Reading a nanobody interface with protein S100

A methionine on one helix of protein S100 sits amid a hydrophobic patch, and side chains from both CDR1 and CDR2 of the starting nanobody gathered around it. All the structures and binding effects described here were computed, not measured.

Target sequence: MTSPLEKALDAMVSTFHKYSGKEGDKFKLNKSELKELLTRELPSFLGKKTDEAALQKLMSNLDNNKDNEVDFQEYSVFLACIAMMCNDFFEGFPDKQPRKK

Starting nanobody: QVKLQESGGGLVQPGESLTLSCAVSVRIDDIPIMGWYRQAPGKQREMVASIYTEVFTLYLDSVKGRFTVSRDNTKNTVKLQMNSLKPEDTAIYYCNAVRLRGYRLTRYWGQGTQVTVSS

Structure prediction before any mutation:
Amino acid sequence: MTSPLEKALDAMVSTFHKYSGKEGDKFKLNKSELKELLTRELPSFLGKKTDEAALQKLMSNLDNNKDNEVDFQEYSVFLACIAMMCNDFFEGFPDKQPRKK
Amino acid sequence: QVKLQESGGGLVQPGESLTLSCAVSVRIDDIPIMGWYRQAPGKQREMVASIYTEVFTLYLDSVKGRFTVSRDNTKNTVKLQMNSLKPEDTAIYYCNAVRLRGYRLTRYWGQGTQVTVSS
């Protein structure tokens, strides 16, 4: 039986390869592939700023090795940031003290 | 250390607008996630709005369409435009920043600014 968390990890990995495998280096996302991934897979998170300037700023933030592509490590860090944003809706007090011992 | 200072709170009538600002002691280019949280008396704190770079925004459902979060890189600030304010928006509003260094995420909070919408 595949748990929900295992399904989510599989979806995360398979989504990267679905878009990176289309053209060029099959293990990295170029700008066009990243745009398509965001538009099709994360539409509810995109603000009204999906233009080329906003996309380039995101690319620059993610592209640590300056090859104008996003590798799986950079994509994983990006998703961790998005997950942290989502998690904030579930936390009431982030600096809330733990239950008394 | 990242220091956050909120401003712009106050007492307003229902339907009016306020703009909150959060001054950040470091360049916000180094801070991928910024946001606004609020805490009403007797309630747990809740996220109001969050922004990742200038591309992704998330909003609490009850404020969608009324509140807008934005970053102002020239003034090194994060803003929350609050329109059509309602009494249930009354709370202390806190600025929040999440800094990524290596693979470590560190969260910083401001001291809060009071927003009161009269009944």

Numbering runs sequentially along each chain and follows no antibody scheme, which makes that methionine the target's Met85.

The first variant put isoleucine in place of Tyr103 in CDR3, where the tyrosine hydrogen-bonded to target Gln73 and touched Val77. The predicted verdict was an equivalent binder, and the starting design remained the running best. Isoleucine made no steady contact, suggesting that the tyrosine's interactions added little.

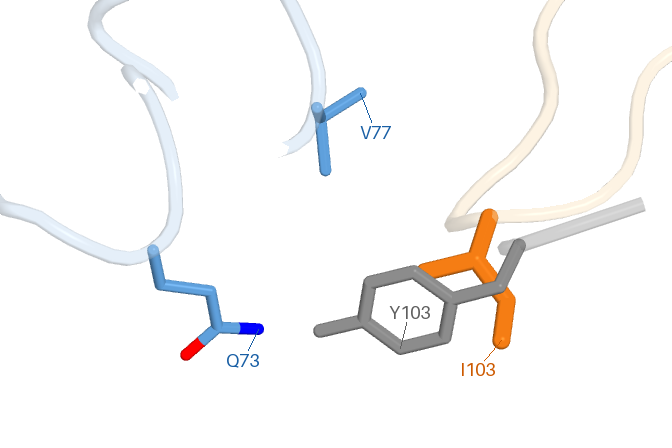
Isoleucine (orange) in place of Tyr103 (gray), with target Gln73 and Val77 (blue). The close-ups each come from a single predicted structure, whose polar contacts are dashed; the text follows the consensus of the predictions, so the two can differ.

Methionine was tried in place of the binder's Leu58, a CDR2 residue lying against target Phe45, Met85, Cys86 and Phe89. The edit appeared inconsequential for predicted binding and was set aside. Methionine reached the same residues, so one medium-sized hydrophobic side chain could apparently stand in for another.

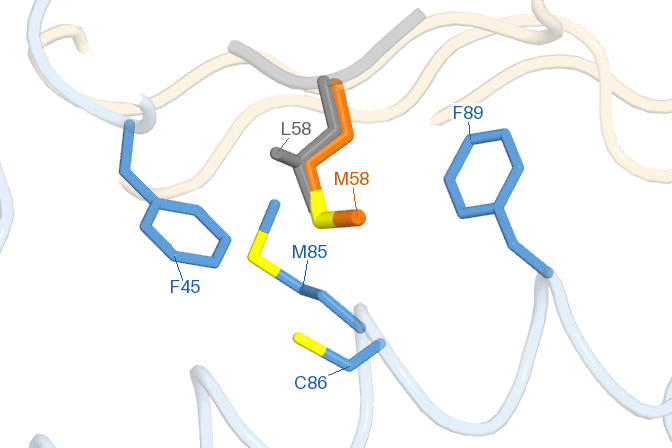
Methionine in place of binder Leu58, with target Phe45, Met85, Cys86 and Phe89.

Next came leucine in place of Thr53 in CDR2, which touched target Asn61. This left modelled binding about unchanged and was not kept. Leucine touched target Leu58 as well as Asn61, and binder Val55 gained a backbone hydrogen bond to target Thr50, while binder Tyr103 lost target Val77. These shifts may have been minor or may have cancelled out.

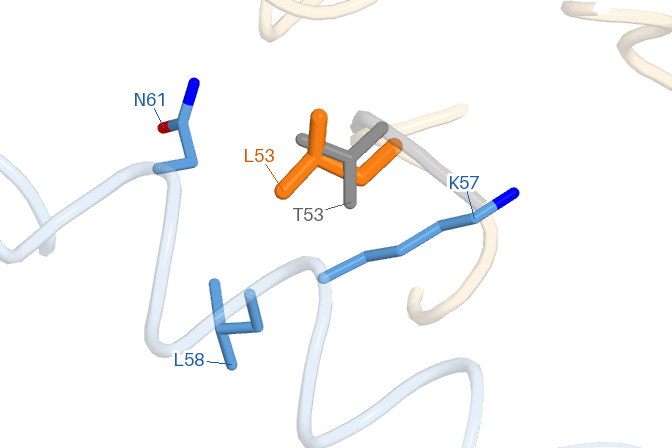
Leucine in place of Thr53, with target Lys57, Leu58 and Asn61.

Isoleucine then went in place of Phe56 in CDR2, whose ring sat among target Leu38, Phe45, Leu46, Leu58, Phe78 and Ile82. Following this edit, predicted binding was greatly enhanced, and the variant became the running best. Isoleucine touched only target Phe45, Phe78 and Ile82. Elsewhere, binder Pro32 and Tyr52 gained contact with target Asn61, and binder Thr57 with target Gly47, while binder Thr53, Glu54 and Val98 lost their packing against target Asn61, Lys57 and Met84, respectively. Perhaps the ring was too bulky for the pocket, and a smaller hydrophobic group let the loop settle better despite touching less.

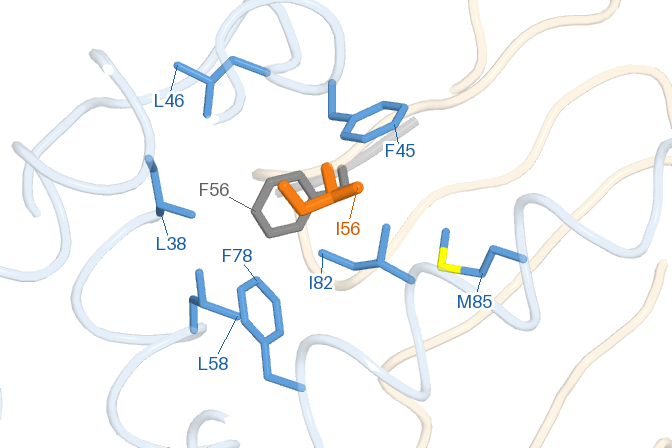
Isoleucine in place of Phe56, with target Leu38, Phe45, Leu46, Leu58, Phe78 and Ile82.

On that background, arginine went in place of Thr53, which now rested against target Leu58. The swap was predicted to leave a weaker binder and was dropped. Arginine touched target Asn61, but binder Tyr52 lost its hydrogen bond to that residue and binder Pro32 traded it for target Cys81, among other shifts. A long cation may have disturbed this polar edge, especially with target Lys57 nearby.

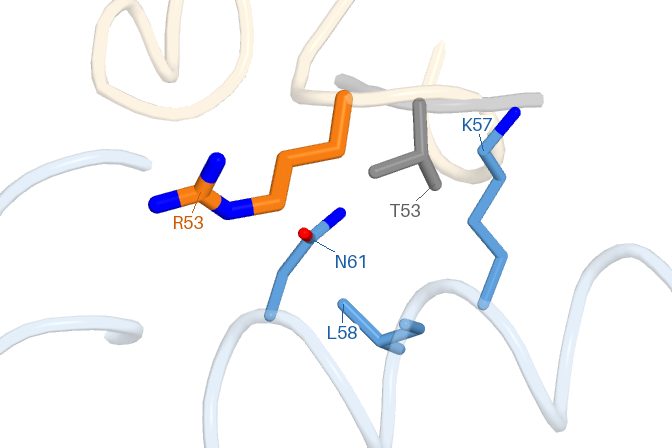
Arginine in place of Thr53, with target Lys57, Leu58 and Asn61.

Another variant had valine in place of the binder's Ile56, which touched target Phe45, Phe78 and Ile82. By the prediction it probably bound less strongly, so isoleucine stayed. Valine had the same partners, so the contacts alone did not explain the loss. Being a carbon smaller, it plausibly underfilled a pocket that phenylalanine had crowded.

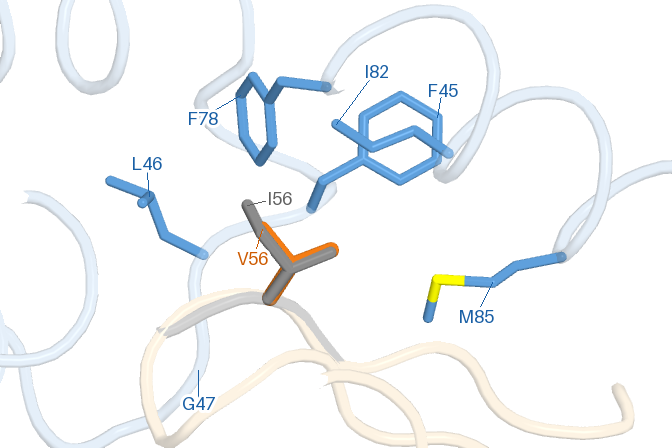
Valine in place of Ile56, with target Phe45, Phe78, Ile82 and their neighbours.

Serine was put in place of the binder's Leu58, still seated on target Phe45, Met85, Cys86 and Phe89. The computed verdict was a severely impaired binder, and leucine was retained. Serine held only Phe89, although binder Ile56 picked up target Met85. A small polar group likely left bare much of the surface that leucine or methionine could cover.

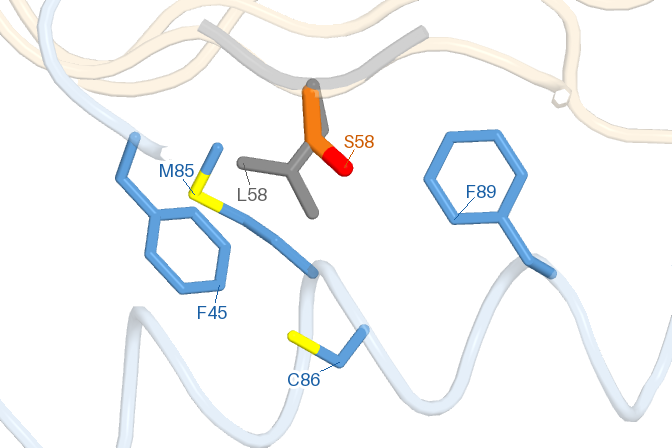
Serine in place of binder Leu58, with target Phe45, Met85, Cys86 and Phe89.

Histidine went in place of Tyr108, a CDR3 residue with no stable contact on the target. This appeared to make little difference to predicted binding and was not adopted. Histidine found no partner either, as would be expected outside the interface.

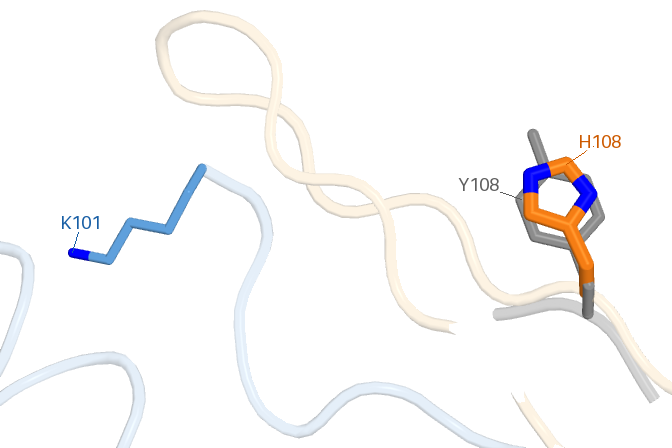
Histidine in place of Tyr108, with target Lys101.

Phenylalanine in place of the same unengaged Tyr108 removed just the hydroxyl. It left computed binding essentially unchanged, and tyrosine stayed. The ring still made no lasting contact, and a new one between binder Thr53 and target Asn61 brought no evident benefit.

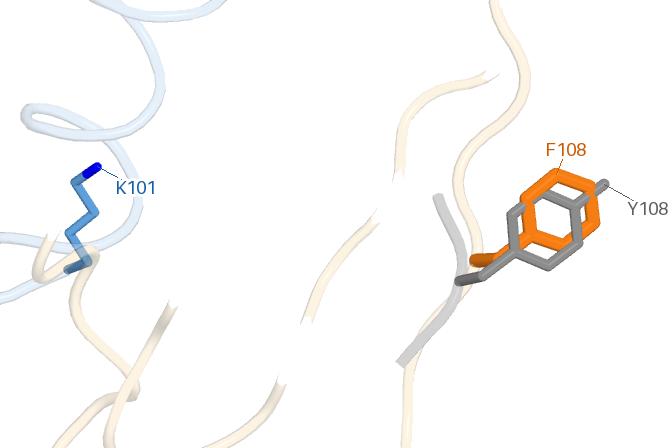
Phenylalanine in place of Tyr108, with target Lys101.

Valine was tried in place of Arg107 in CDR3, which formed a salt bridge with target Asp88 and touched Phe93. After this edit, predicted binding was reduced, so it was discarded. Valine kept neither interaction, and losing the charge pair was the likely cost.

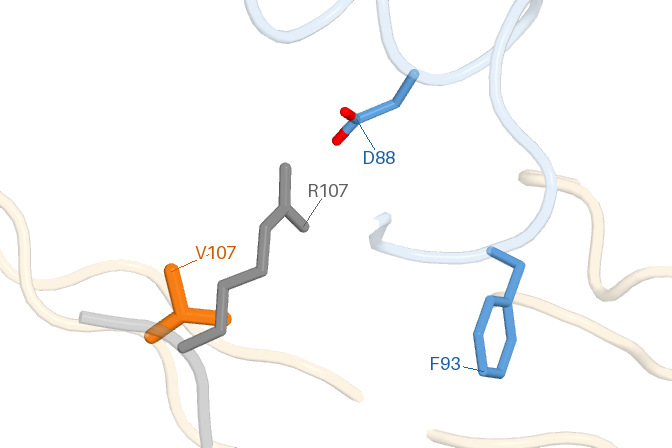
Valine in place of Arg107, with target Asp88 and Phe93.

Threonine went in place of Ile51 in CDR2, which only grazed target Met85. Swapping it in was predicted to give a stronger binder, and it joined Ile56 in the running best. Threonine also just brushed Met85. Binder Tyr52 gained target Leu62, while binder Pro32 and Tyr37 lost packing against target Asn61 and Asp88, respectively. These contacts offered no clear explanation, though the edit may have altered how the neighbouring Tyr52 sat.

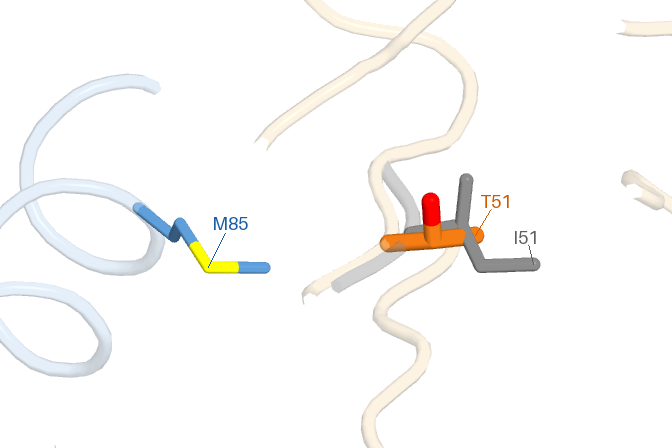
Threonine in place of Ile51, with target Met85.

Serine was then put in place of Ile33 in CDR1, which lay against target Cys81 and Met85. This variant probably bound far less strongly, going by the prediction, and was dropped. Serine kept only a glancing contact with Met85, and binder Tyr52 reaching target Ile82 did not compensate. The loss of hydrophobic cover on this helix was the likely cause.

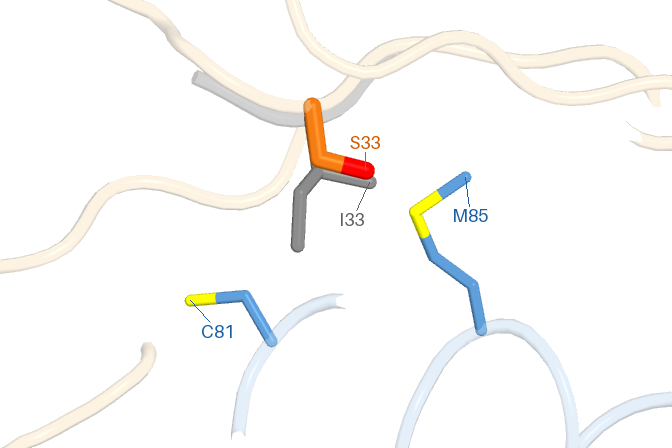
Serine in place of Ile33, with target Cys81 and Met85.

Glutamate went in place of Leu105 in CDR3, which rested on target Met84. The modelled verdict was an equivalent binder, so the running best stood. Glutamate hardly reached Met84, binder Tyr103 lost its hydrogen bond to target Gln73, and binder Pro32 regained target Asn61. The position was probably peripheral enough for a charge to remain in water.

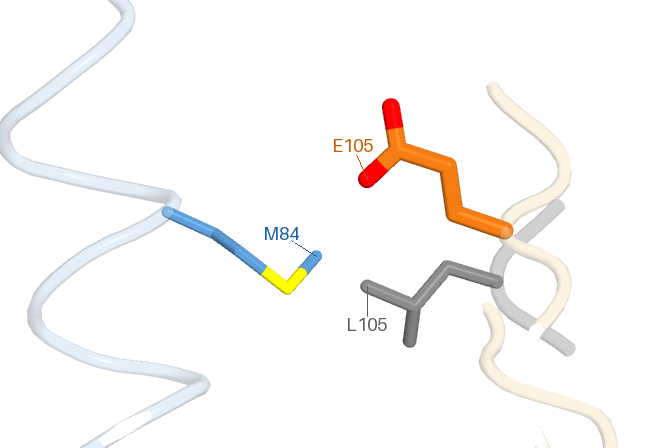
Glutamate in place of Leu105, with target Met84.

Arginine was tried in place of Leu100, a CDR3 residue that just skimmed target Val77. It appeared neutral for predicted binding and was not carried forward. Arginine made fuller contact with Val77, and binder Leu105 reached target Cys81, so extra packing on this flank seemed to be worth little.

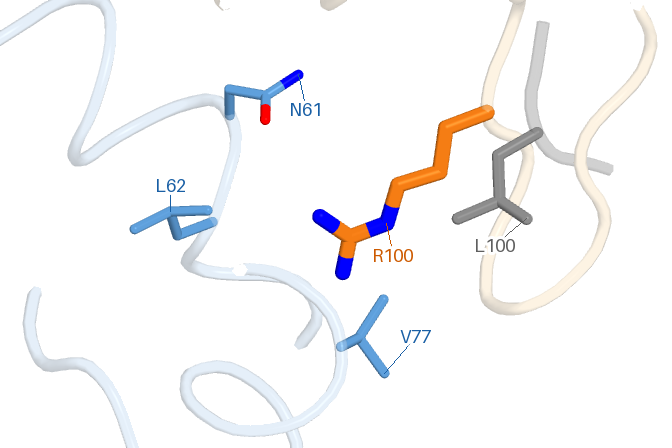
Arginine in place of Leu100, with target Asn61, Leu62 and Val77.

Alanine went in place of the binder's Arg107, whose contact in this running best was the salt bridge to target Asp88. The edit weakened modelled binding and was rejected. Alanine, like valine, had no steady partner. With no contact on target Phe93 to lose this time, the result pointed more directly to the salt bridge.

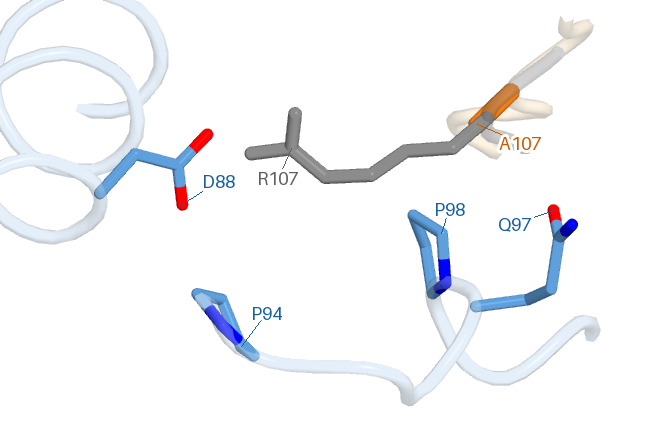
Alanine in place of Arg107, with target Asp88, Pro94, Gln97 and Pro98.

Arginine was put in place of Tyr52 in CDR2, which touched target Leu58, Leu62, Phe78, Cys81 and Met85 and both touched and hydrogen-bonded to Asn61. Following the edit, predicted binding was sharply reduced, and tyrosine stayed. The complex could not be modelled reliably, so no new contacts could be assigned. A flexible, charged side chain was presumably a poor substitute for a ring in such hydrophobic surroundings.

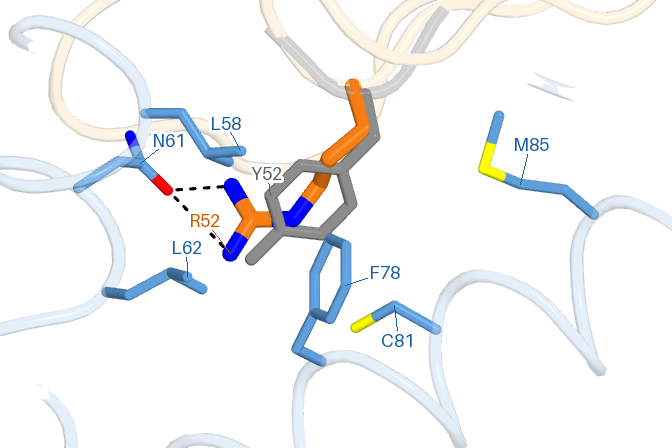
Arginine in place of Tyr52, with target Leu58, Asn61, Leu62, Phe78, Cys81 and Met85.

Glutamate went in place of Thr57 in CDR2, whose backbone hydrogen-bonded to that of target Phe45. The swap was computed to leave a stronger binder, and it joined Thr51 and Ile56 in the running best. Glutamate kept the backbone bond and lay against target Gly47, while binder Asp29 gained a salt bridge to target Lys57. Either gain could have helped, but the glutamate formed no salt bridge itself, so the role of its charge was unclear.

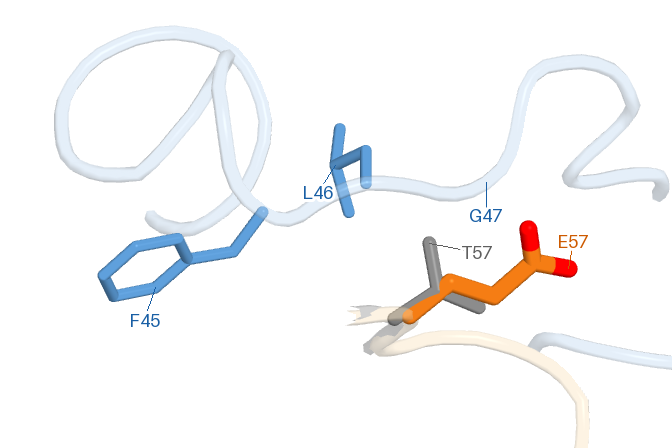
Glutamate in place of Thr57, with target Phe45, Leu46 and Gly47.

Methionine was tried in place of the binder's Thr53, by now touching target Leu58 and Asn61. This variant was predicted to bind about as strongly and was not kept. Methionine added target Lys57, which binder Asp29 also leaned against, and binder Glu54 reached target Ala54. As with leucine, the position seemed to accept uncharged bulk without rewarding it.

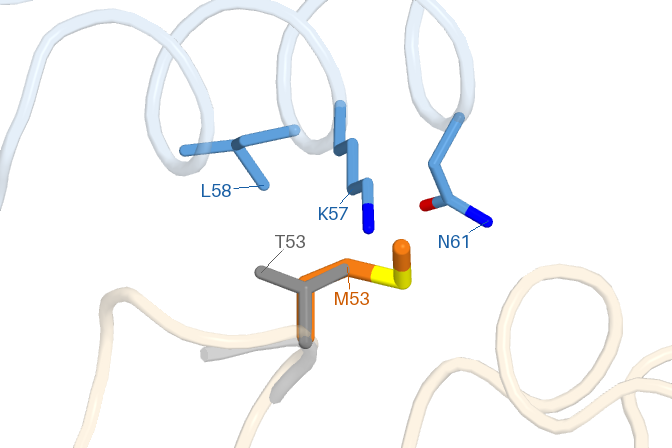
Methionine in place of Thr53, with target Lys57, Leu58 and Asn61.

The best design overall carried threonine in place of Ile51, isoleucine in place of Phe56 and glutamate in place of Thr57, all in CDR2. It was predicted to bind far better than the start, and its interface was modelled with confidence.

Final nanobody: QVKLQESGGGLVQPGESLTLSCAVSVRIDDIPIMGWYRQAPGKQREMVASTYTEVIELYLDSVKGRFTVSRDNTKNTVKLQMNSLKPEDTAIYYCNAVRLRGYRLTRYWGQGTQVTVSS

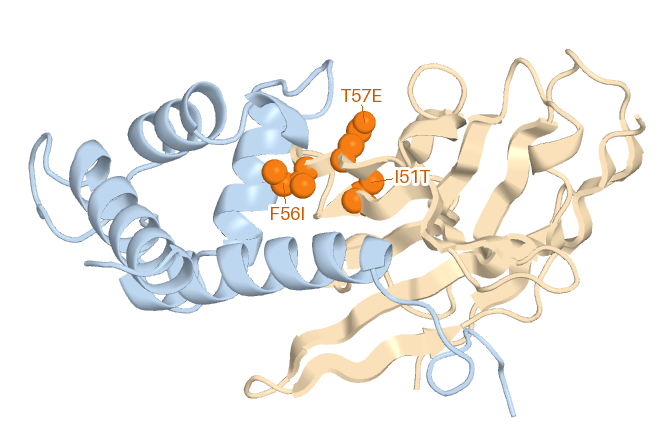
The whole final complex, with the target pale blue, the binder pale orange and the changed side chains Thr51, Ile56 and Glu57 as orange spheres.

Against this target, the predictions favored well-fitted hydrophobic cover over its Phe45, Phe78, Cys81, Ile82, Met85 and Phe89. On the binder, that meant isoleucine at 33, tyrosine at 52, leucine or methionine at 58, and isoleucine at 56 in preference to the larger phenylalanine or smaller valine. They also favored arginine at 107 to pair with target Asp88 and, for less certain reasons, threonine at 51 and glutamate at 57. They disfavored serine at binder positions 33 and 58, arginine at 52 and 53, and giving up the salt bridge from 107. The edits tried at binder positions 100, 103, 105 and 108 made little predicted difference, as did added hydrophobic bulk at 53.